The target was NADPH-dependent 1-acyldihydroxyacetone phosphate reductase from the Fusarium fujikuroi species complex.

Target sequence: MIRDAYVQDLFQVNLFGHMSVTRAILPRFRAQGHGRIGFASSASSWGPLPFMSHYAASKAALSTYIESLHKKVRPFGISCFGFICGNFPTRLGHPGDEDGPEFAIQGPSIADYNKLMAELGLMFAKAFAQRTGELDKVAKVMVDIMKGEGIAAGKPWAVGIAIGSDAFDCGEQKCEEQLKVLNEWKDVSYAKDRDDHDHSTLKGYKLYRFSLLRIVFLSYYYLSL

Starting binder sequence: MLSFELIRKYLEEAKDDPIVIIAIYYNKKDGKYYYRVLEKDPETNKVREFIVDRDGNIVEELS

Structure prediction before any mutation:
Amino acid sequence: MIRDAYVQDLFQVNLFGHMSVTRAILPRFRAQGHGRIGFASSASSWGPLPFMSHYAASKAALSTYIESLHKKVRPFGISCFGFICGNFPTRLGHPGDEDGPEFAIQGPSIADYNKLMAELGLMFAKAFAQRTGELDKVAKVMVDIMKGEGIAAGKPWAVGIAIGSDAFDCGEQKCEEQLKVLNEWKDVSYAKDRDDHDHSTLKGYKLYRFSLLRIVFLSYYYLSL
Amino acid sequence: MLSFELIRKYLEEAKDDPIVIIAIYYNKKDGKYYYRVLEKDPETNKVREFIVDRDGNIVEELS
């Protein structure tokens, strides 16, 4: 029960609250016919770490919401932008807070995890050593991205952009791992289609599925640009 | 706090379309989460800052 209330509050903060604020903003932006909305997300949505499952899940949900929202509002001249932030303060506007990530770690009571916890702690301590100069650079990069100016000049619009080399590495590794799994399991994934080949009377479903695949592919390709 | 001031500085330096940035805000005094919303007015180029609650209600305007 206490764990359930904590998880519900986490999702309320990281996901549902962003949805509520966005719904309050959108009518004005639609009436204007243009606008840009930036959200702080996290590299943990691409490379979830042990003991951060609920936090990583909440940020993945936010990132997916932003991607879907952008497709919905783009025809109104509205662009949405998810900052896929690496290990630096991802909670912009915490006045008076110490710099550093907040981790919703489900602390292990089992000693078997102690080595893994120590490795994570060393990794985070190393990452925090260089934060002061990085904060100013992060702010400028985020604004440049939102404006399409400075370091972002000439870049095609993209919904989710890695902020930090660690975020980039998480995204790259995620893509490589997923492509590897797709290739290794292709025969299993295609097994139904061979049955459809044997029953070539489903021409209508074939055309619908082909059209749907093109729509999904074009949407994915557009987001990648 | 420092990162918000830097974002406001750079956001005010350029002409743009309407821009909103939403970030989570934890108020240590009441132990509640809010959302800091930076909104650039494209007509004045001024940045307005709001504290918004979890339901989307403005509870404070900082500027």
């Amino acid at each position: 029960m206490i764990r359930d209330a904590y998880v519900q509050d986490l999702f309320q903060v990281n996901l549902f609250g962003h949805m509520s604020v966005t719904r309050a903003i959108l009518p004005r932006f639609r009436a204007q016919g243009h606008g840009r909305i930036g959200f702080a997300s996290s590299a943990s949505s691409w490379g979830p770490l042990p003991f951060m499952s609920h936090y990583a899940a909440s940020k993945a949900a936010l990132s997916t919401y932003i991607e879907s929202l952008h497709k919905k509002v783009r025809p109104f001249g509205i662009s949405c932008f998810g900052f896929i932030c690496g290990n630096f303060p991802t909670r912009l506007g915490h006045p008076g807070d110490e710099d550093g990530p907040e981790f919703a770690i489900q602390g292990p009571s089992i000693a078997d995890y102690n080595k893994l916890m120590a490795e994570l702690g060393l990794m985070f301590a190393k990452a925090f050593a260089q934060r002061t100069g990085e904060l100013d650079k992060v702010a400028k990069v985020m604004v440049d991205i939102m404006k399409g100016e400075g370091i972002a000049a000439g870049k095609p619009w993209a919904v989710g952009i890695a902020i930090g080399s660690d975020a980039f590495d998480c995204g790259e590794q995620k893509c490589e791992e997923q492509l590897k799994v797709l290739n290794e399991w292709k025969d299993v994934s295609y097994a139904k289609d061979r049955d459809d080949h044997d029953h070539s009377t489903l021409k209508g479903y074939k055309l619908y599925r082909f059209s749907l695949l093109r729509i999904v592919f074009l949407s994915y390709y557009y987001l990648s640009l | 706090m420092l990162s918000f001031e830097l974002i406001r500085k750079y956001l005010e330096e350029a002409k743009d379309d309407p821009i909103v940035i939403i970030a989570i805000y934890y108020n240590k005094k009441d132990g509640k989460y809010y959302y800091r919303v930076l909104e650039k007015d494209p007509e004045t180029n001024k940045v307005r800052e709001f504290i918004v609650d979890r339901d989307g209600n403005i509870v404070e305007e900082l500027s």

Every structure and binding outcome described here was computed, and none was measured.

The first design carried p.Ile7Leu, in the binder's first helix, where Ile7 packed against target Leu92 and Ala139. The predicted verdict was an equivalent binder, and the starting sequence remained the current lead. Leucine kept Ala139 but lost Leu92, while binder Pro18 and Tyr33 picked up packing against target Gln32 and Phe103, respectively. The two side chains are equally large and similarly hydrophobic, which probably made the difference in branching tolerable.

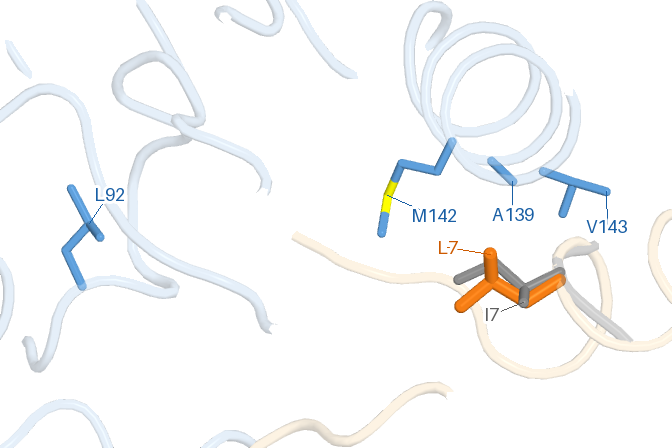
The p.Ile7Leu swap beside target Leu92, Ala139, Met142 and Val143, with the old side chain gray, the new one orange and the target's residues blue. These views use one predicted model apiece and draw its polar contacts as dashes; the text counts only contacts that most of the models share.

The next swap, p.Arg54Leu, fell in a binder loop. Arg54 lay against target Gln12, and its backbone hydrogen-bonded to target Ser20. The swap made predicted binding weaker and was dropped. The variant could not be placed reliably on the target, so its contacts were unknown. Losing a long polar side chain beside Gln12 may have mattered in this particular sequence.

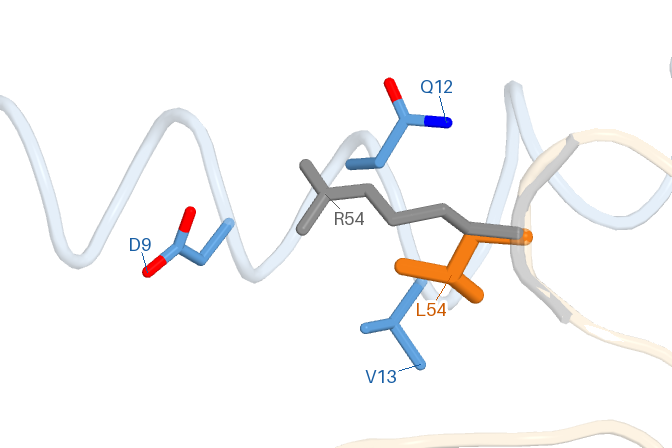
The p.Arg54Leu swap with target Asp9, Gln12 and Val13.

Back in the first helix, p.Leu11Asn replaced a leucine that only grazed target Val143. For modelled binding to the target, the swap was harmful, and it was not kept. No dependable arrangement of the complex emerged. So light a contact hardly explained the loss, but asparagine is polar and a poorer helix former than leucine, and it may have unsettled the binder's own fold.

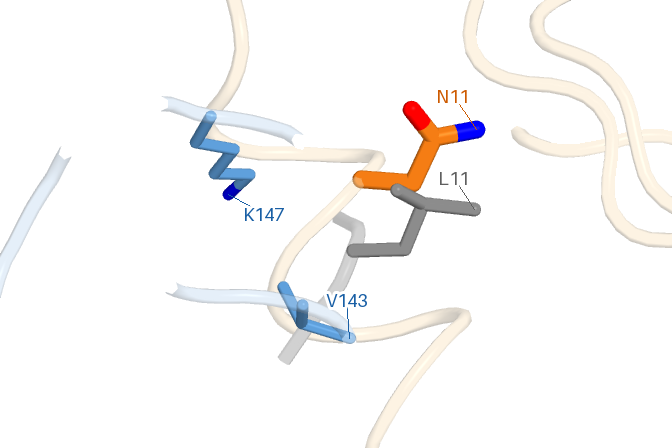
The p.Leu11Asn swap with target Val143 and Lys147.

The swap p.Ile21Gly removed a side chain from the binder's first strand, where Ile21 made only marginal contact with target Gly38. Once glycine was in the sequence, expected affinity was lower, and the current lead stood. The binding geometry became uncertain. The neighbors on either side, binder Val20 and Ile22, paired through their backbones with a target strand, and a flexible glycine between them plausibly loosened that stretch or left a hole in the binder's core.

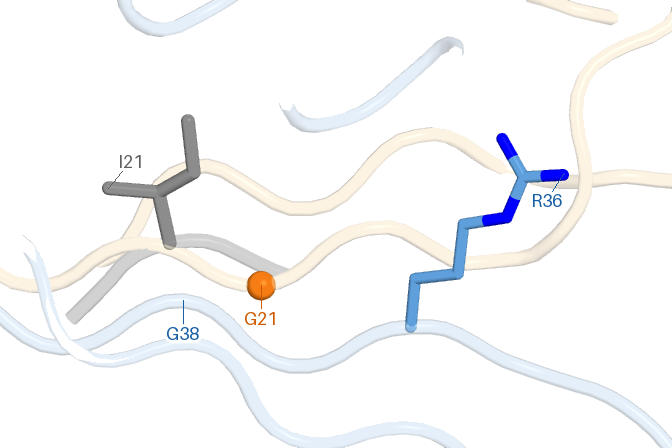
The p.Ile21Gly variant laid onto the earlier design's pose, with target Arg36 and Gly38.

In the binder's second strand, p.Glu39Lys reversed the charge of a residue that formed a salt bridge with target Arg28. Predicted affinity for the variant went down, so glutamate stayed. The model offered no trustworthy position for this binder. The likely cause was electrostatic, since lysine would both break the bridge and bring a positive charge toward the arginine.

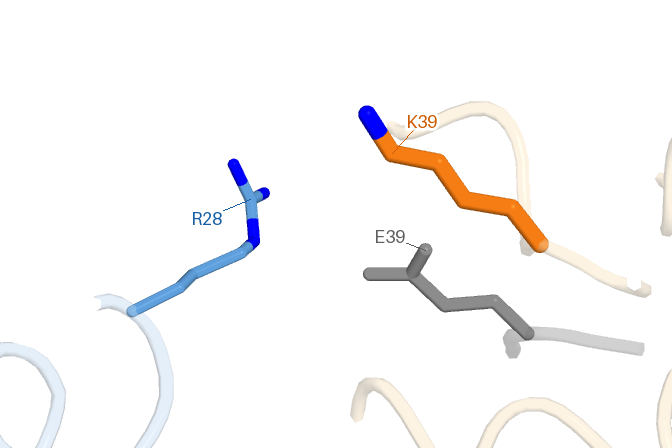
The p.Glu39Lys swap with target Arg28.

The following design carried p.Ile22Ala. From the first strand, Ile22 nestled against target His18, Val21, Ile25 and Phe39, and shared a backbone hydrogen bond with target Gly38. With alanine included, the binder was predicted to underperform the current lead, and the swap was discarded. Its placement on the target was unresolved. Alanine can make the same backbone bond, but its methyl group probably left this largely hydrophobic pocket underfilled, and it favors strands less than isoleucine does.

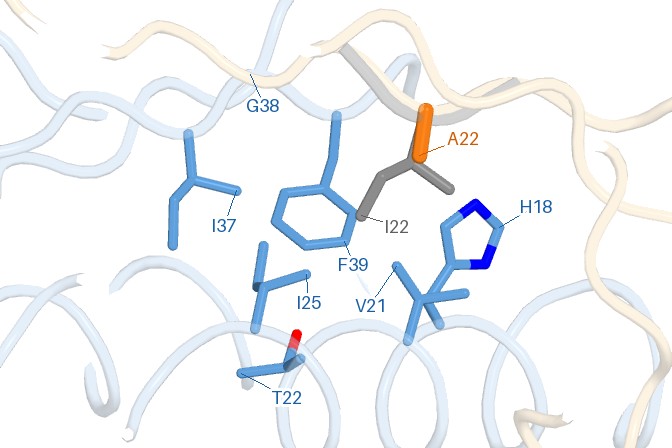
The p.Ile22Ala swap with target His18, Val21, Thr22, Ile25, Ile37, Gly38 and Phe39.

Near the start of the first helix, p.Phe4Tyr added a hydroxyl to a ring that rested on target Leu92. The computed verdict was a greatly improved binder, which became the current lead. Tyr4 packed on target His94 instead and formed a backbone-to-backbone hydrogen bond with target Gly93. Binder Met1 gained contacts with target Gly93, Asp97 and Glu98, although binder Tyr10 lost its hydrogen bond to target Asp136. The hydroxyl had no evident bonding partner on the target, so the benefit seemed indirect: the more polar ring may have helped the binder's N-terminus settle along this target loop.

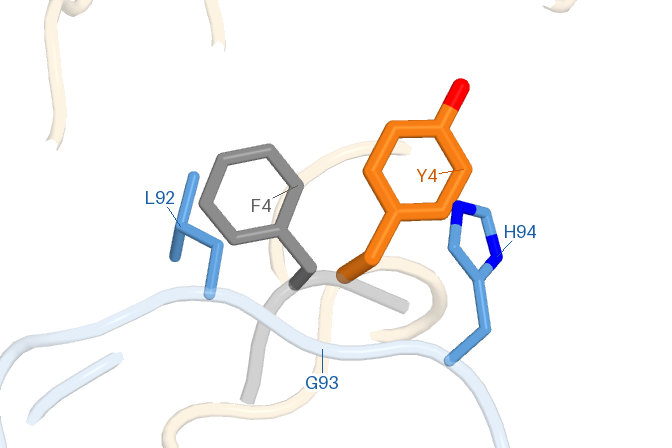
The p.Phe4Tyr swap with target Leu92, Gly93 and His94.

The swap p.Arg54Leu was then made in the Tyr4 background. Here Arg54 both packed on and hydrogen-bonded to target Gln12, while its backbone bonded to target Ser20. The swap made predicted binding essentially no different, and it was not adopted. Leucine gave up those contacts and leaned on target Val13. Elsewhere, binder Pro18 gained target Gln32 and binder Met1 lost target Glu98. The contrast with the earlier result suggested that a binder better anchored at its N-terminus depended less on the arginine.

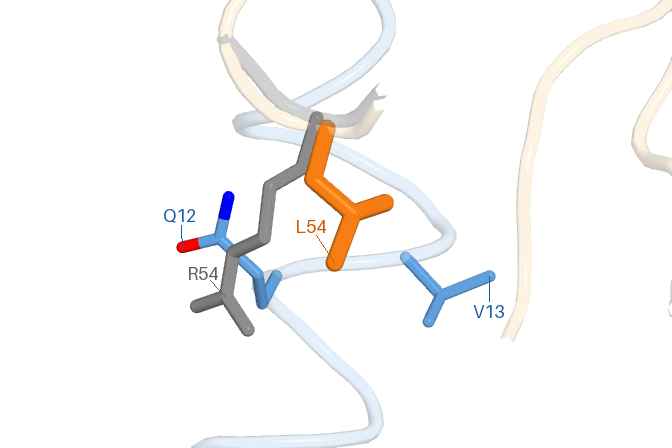
The p.Arg54Leu swap in the Tyr4 background, with target Gln12 and Val13.

In the loop after the first helix, p.Ala14Asn replaced an alanine that just brushed target Lys147. For modelled binding to the target, the swap was beneficial, and it joined Tyr4 in the current lead. Asn14 itself made only faint contact with target Lys147 and Glu149, but the backbone of binder Glu13 gained a hydrogen bond to Lys147. A small polar amide suits such charged surroundings, and asparagine readily adopts turn conformations, so it may have helped by reshaping the loop.

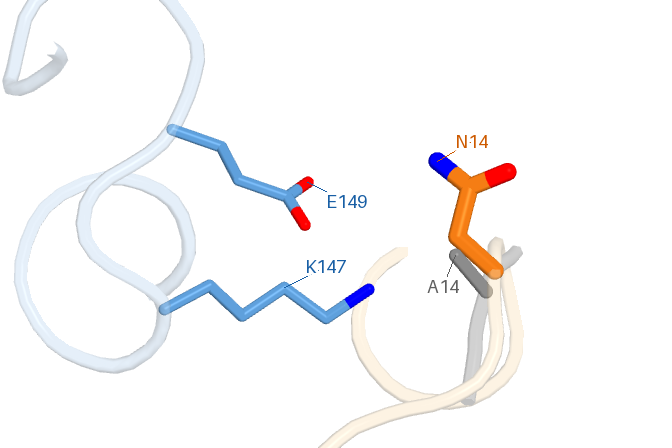
The p.Ala14Asn swap with target Lys147 and Glu149.

The next design introduced p.Pro18Thr just before the first strand. Pro18 touched target Phe29, Gln32, His34 and Gly35, and made a backbone hydrogen bond with target Arg36. Once threonine was in the sequence, expected affinity was higher, and this design became the current lead. Thr18 retained the Phe29 packing and the Arg36 bond, and it hydrogen-bonded to Gln32. Binder Asp17 gained hydrogen bonds to His34 and the backbone of Gly35. These polar gains apparently outweighed the packing that was lost, including that of binder Val20 and Ile22 against target Ile25. Threonine offers a hydroxyl and a freer backbone than proline, and either could have contributed.

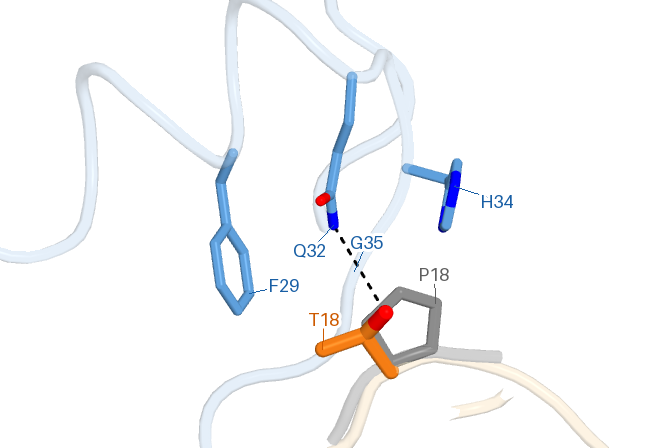
The p.Pro18Thr swap with target Phe29, Gln32, His34 and Gly35.

In the second strand, p.Tyr35Glu exchanged an aromatic ring for an acid. Tyr35 lay along a target helix, touching Val13, Gly17, His18 and Val21 and hydrogen-bonding to the backbone of Gln12 and Val13. Predicted affinity for the variant went down, and tyrosine was retained. Glu35 still reached Gly17, His18 and Val21, and even hydrogen-bonded to His18, but it lost the contacts with Gln12 and Val13. Other contacts shifted in both directions, with binder Ile24 losing target His18 and binder Asn14 bonding to target Lys147. A charged group was probably a poor substitute for a broad ring on this mostly nonpolar surface.

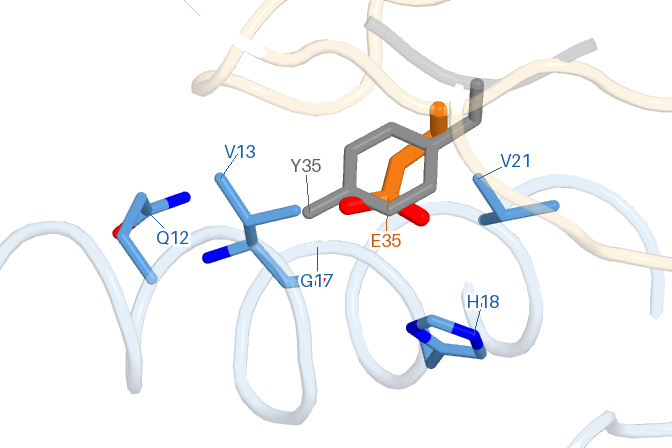
The p.Tyr35Glu swap with target Gln12, Val13, Gly17, His18 and Val21.

The swap p.Arg54Leu returned in the design bearing Tyr4, Asn14 and Thr18, where Arg54 still packed on and bonded to target Gln12 and its backbone still bonded to target Ser20. With leucine included, the binder was predicted to track the current lead closely, so arginine stayed. Leu54 kept the Ser20 bond and traded Gln12 for packing on target Val13. This again suggested that the arginine side chain was dispensable once the rest of the interface had improved.

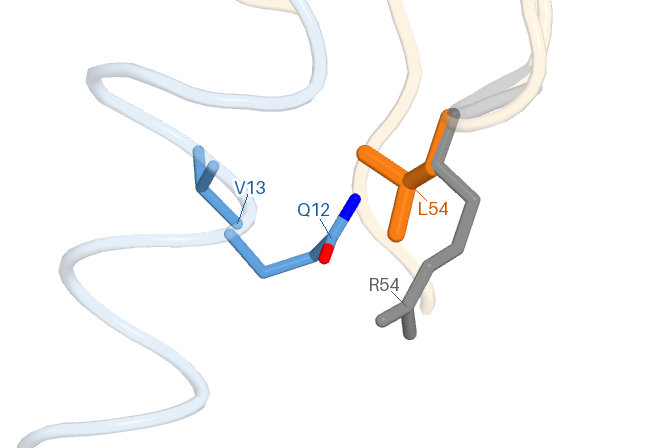
The p.Arg54Leu swap in the Tyr4, Asn14 and Thr18 background, with target Gln12 and Val13.

In the first helix, p.Leu6Val shortened a side chain that packed against target Asp136 and Ala139. The predicted verdict was an equivalent binder, and the current lead was unchanged. Valine scarcely reached either residue. Meanwhile binder Met1, Ile19 and Tyr26 gained contacts with target Leu92, Lys147 and Asp99, respectively, and binder Ala23 lost Leu92. Either the packing at position 6 contributed little, or these small adjustments made up for it.

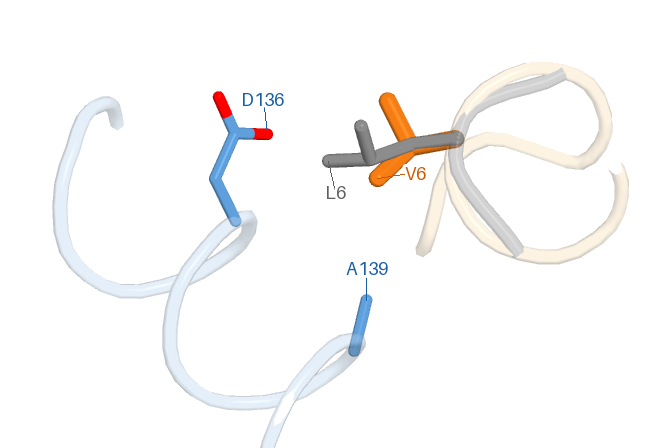
The p.Leu6Val swap with target Asp136 and Ala139.

The swap p.Val20Asn put a polar amide into the first strand. Val20 packed on target Phe29, and its backbone hydrogen-bonded to target Arg36 and Gly38. The swap made predicted binding much weaker and was rejected. No convincing model of the complex resulted. Valine is hydrophobic and favors strands, whereas asparagine has neither property, so the swap probably compromised both the packing and the backbone pairing.

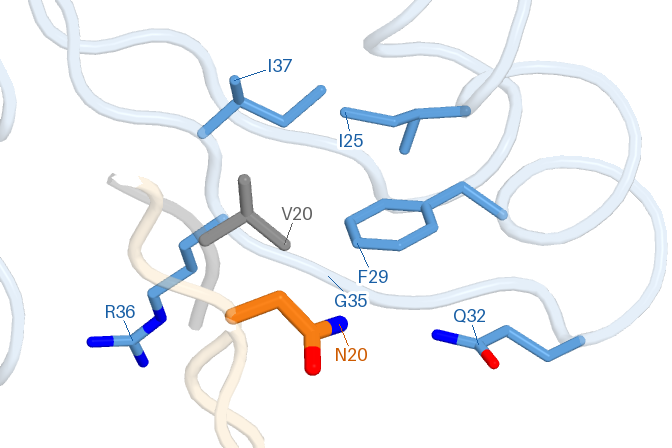
The p.Val20Asn variant laid onto the earlier design's pose, with target Ile25, Phe29, Gln32, Gly35, Arg36 and Ile37.

In the second strand, p.Leu38Arg replaced a leucine that sat against target Leu92. For modelled binding to the target, the swap was severely harmful, and it was left out. The variant had no well-defined position on the target. Binder Ile7 and Ala23 also packed on Leu92, so arginine probably forced a long, charged side chain into a hydrophobic cluster.

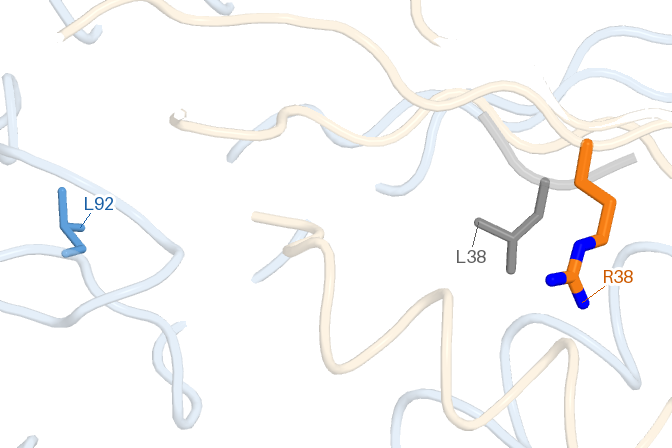
The p.Leu38Arg swap with target Leu92.

The best design overall was p.Phe4Tyr/p.Ala14Asn/p.Pro18Thr. It was predicted to bind far better than the starting sequence, and its interface was modelled with confidence.

Final binder sequence: MLSYELIRKYLEENKDDTIVIIAIYYNKKDGKYYYRVLEKDPETNKVREFIVDRDGNIVEELS

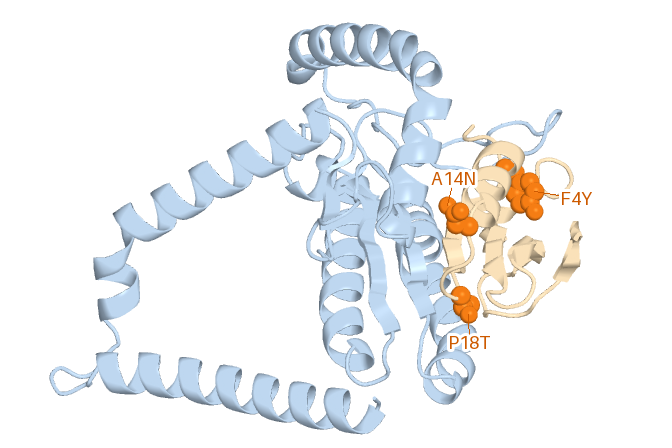
The whole final complex, with the target pale blue, the binder pale orange and the side chains that differ from the start as orange spheres.

Taken together, the predictions favored a binder whose first strand paired with target Arg36 and Gly38 and carried hydrophobic, strand-forming side chains. Binder Val20 covered target Phe29, Ile22 filled the pocket at target His18, Val21 and Phe39, and Ile21 probably supported them. In the second strand, the models preferred tyrosine at position 35 along the helix bearing target Val13, leucine at 38 against target Leu92, and an acid at 39 opposite target Arg28.

Around that core, the predicted gains came from more polar side chains: binder Tyr4 beside target Gly93 and His94, Asn14 near target Lys147 and Glu149 (bonding to the latter in the final model), and Thr18 bonding to target Gln32. Conservative hydrophobic swaps were tolerated at binder positions 6 and 7, while leucine at 54 was tolerated only in designs containing Tyr4. The predictions argued against shrinking binder residues 21 or 22, placing asparagine at 11 or 20, introducing charge at 35 or 38, and turning a positive side chain toward target Arg28.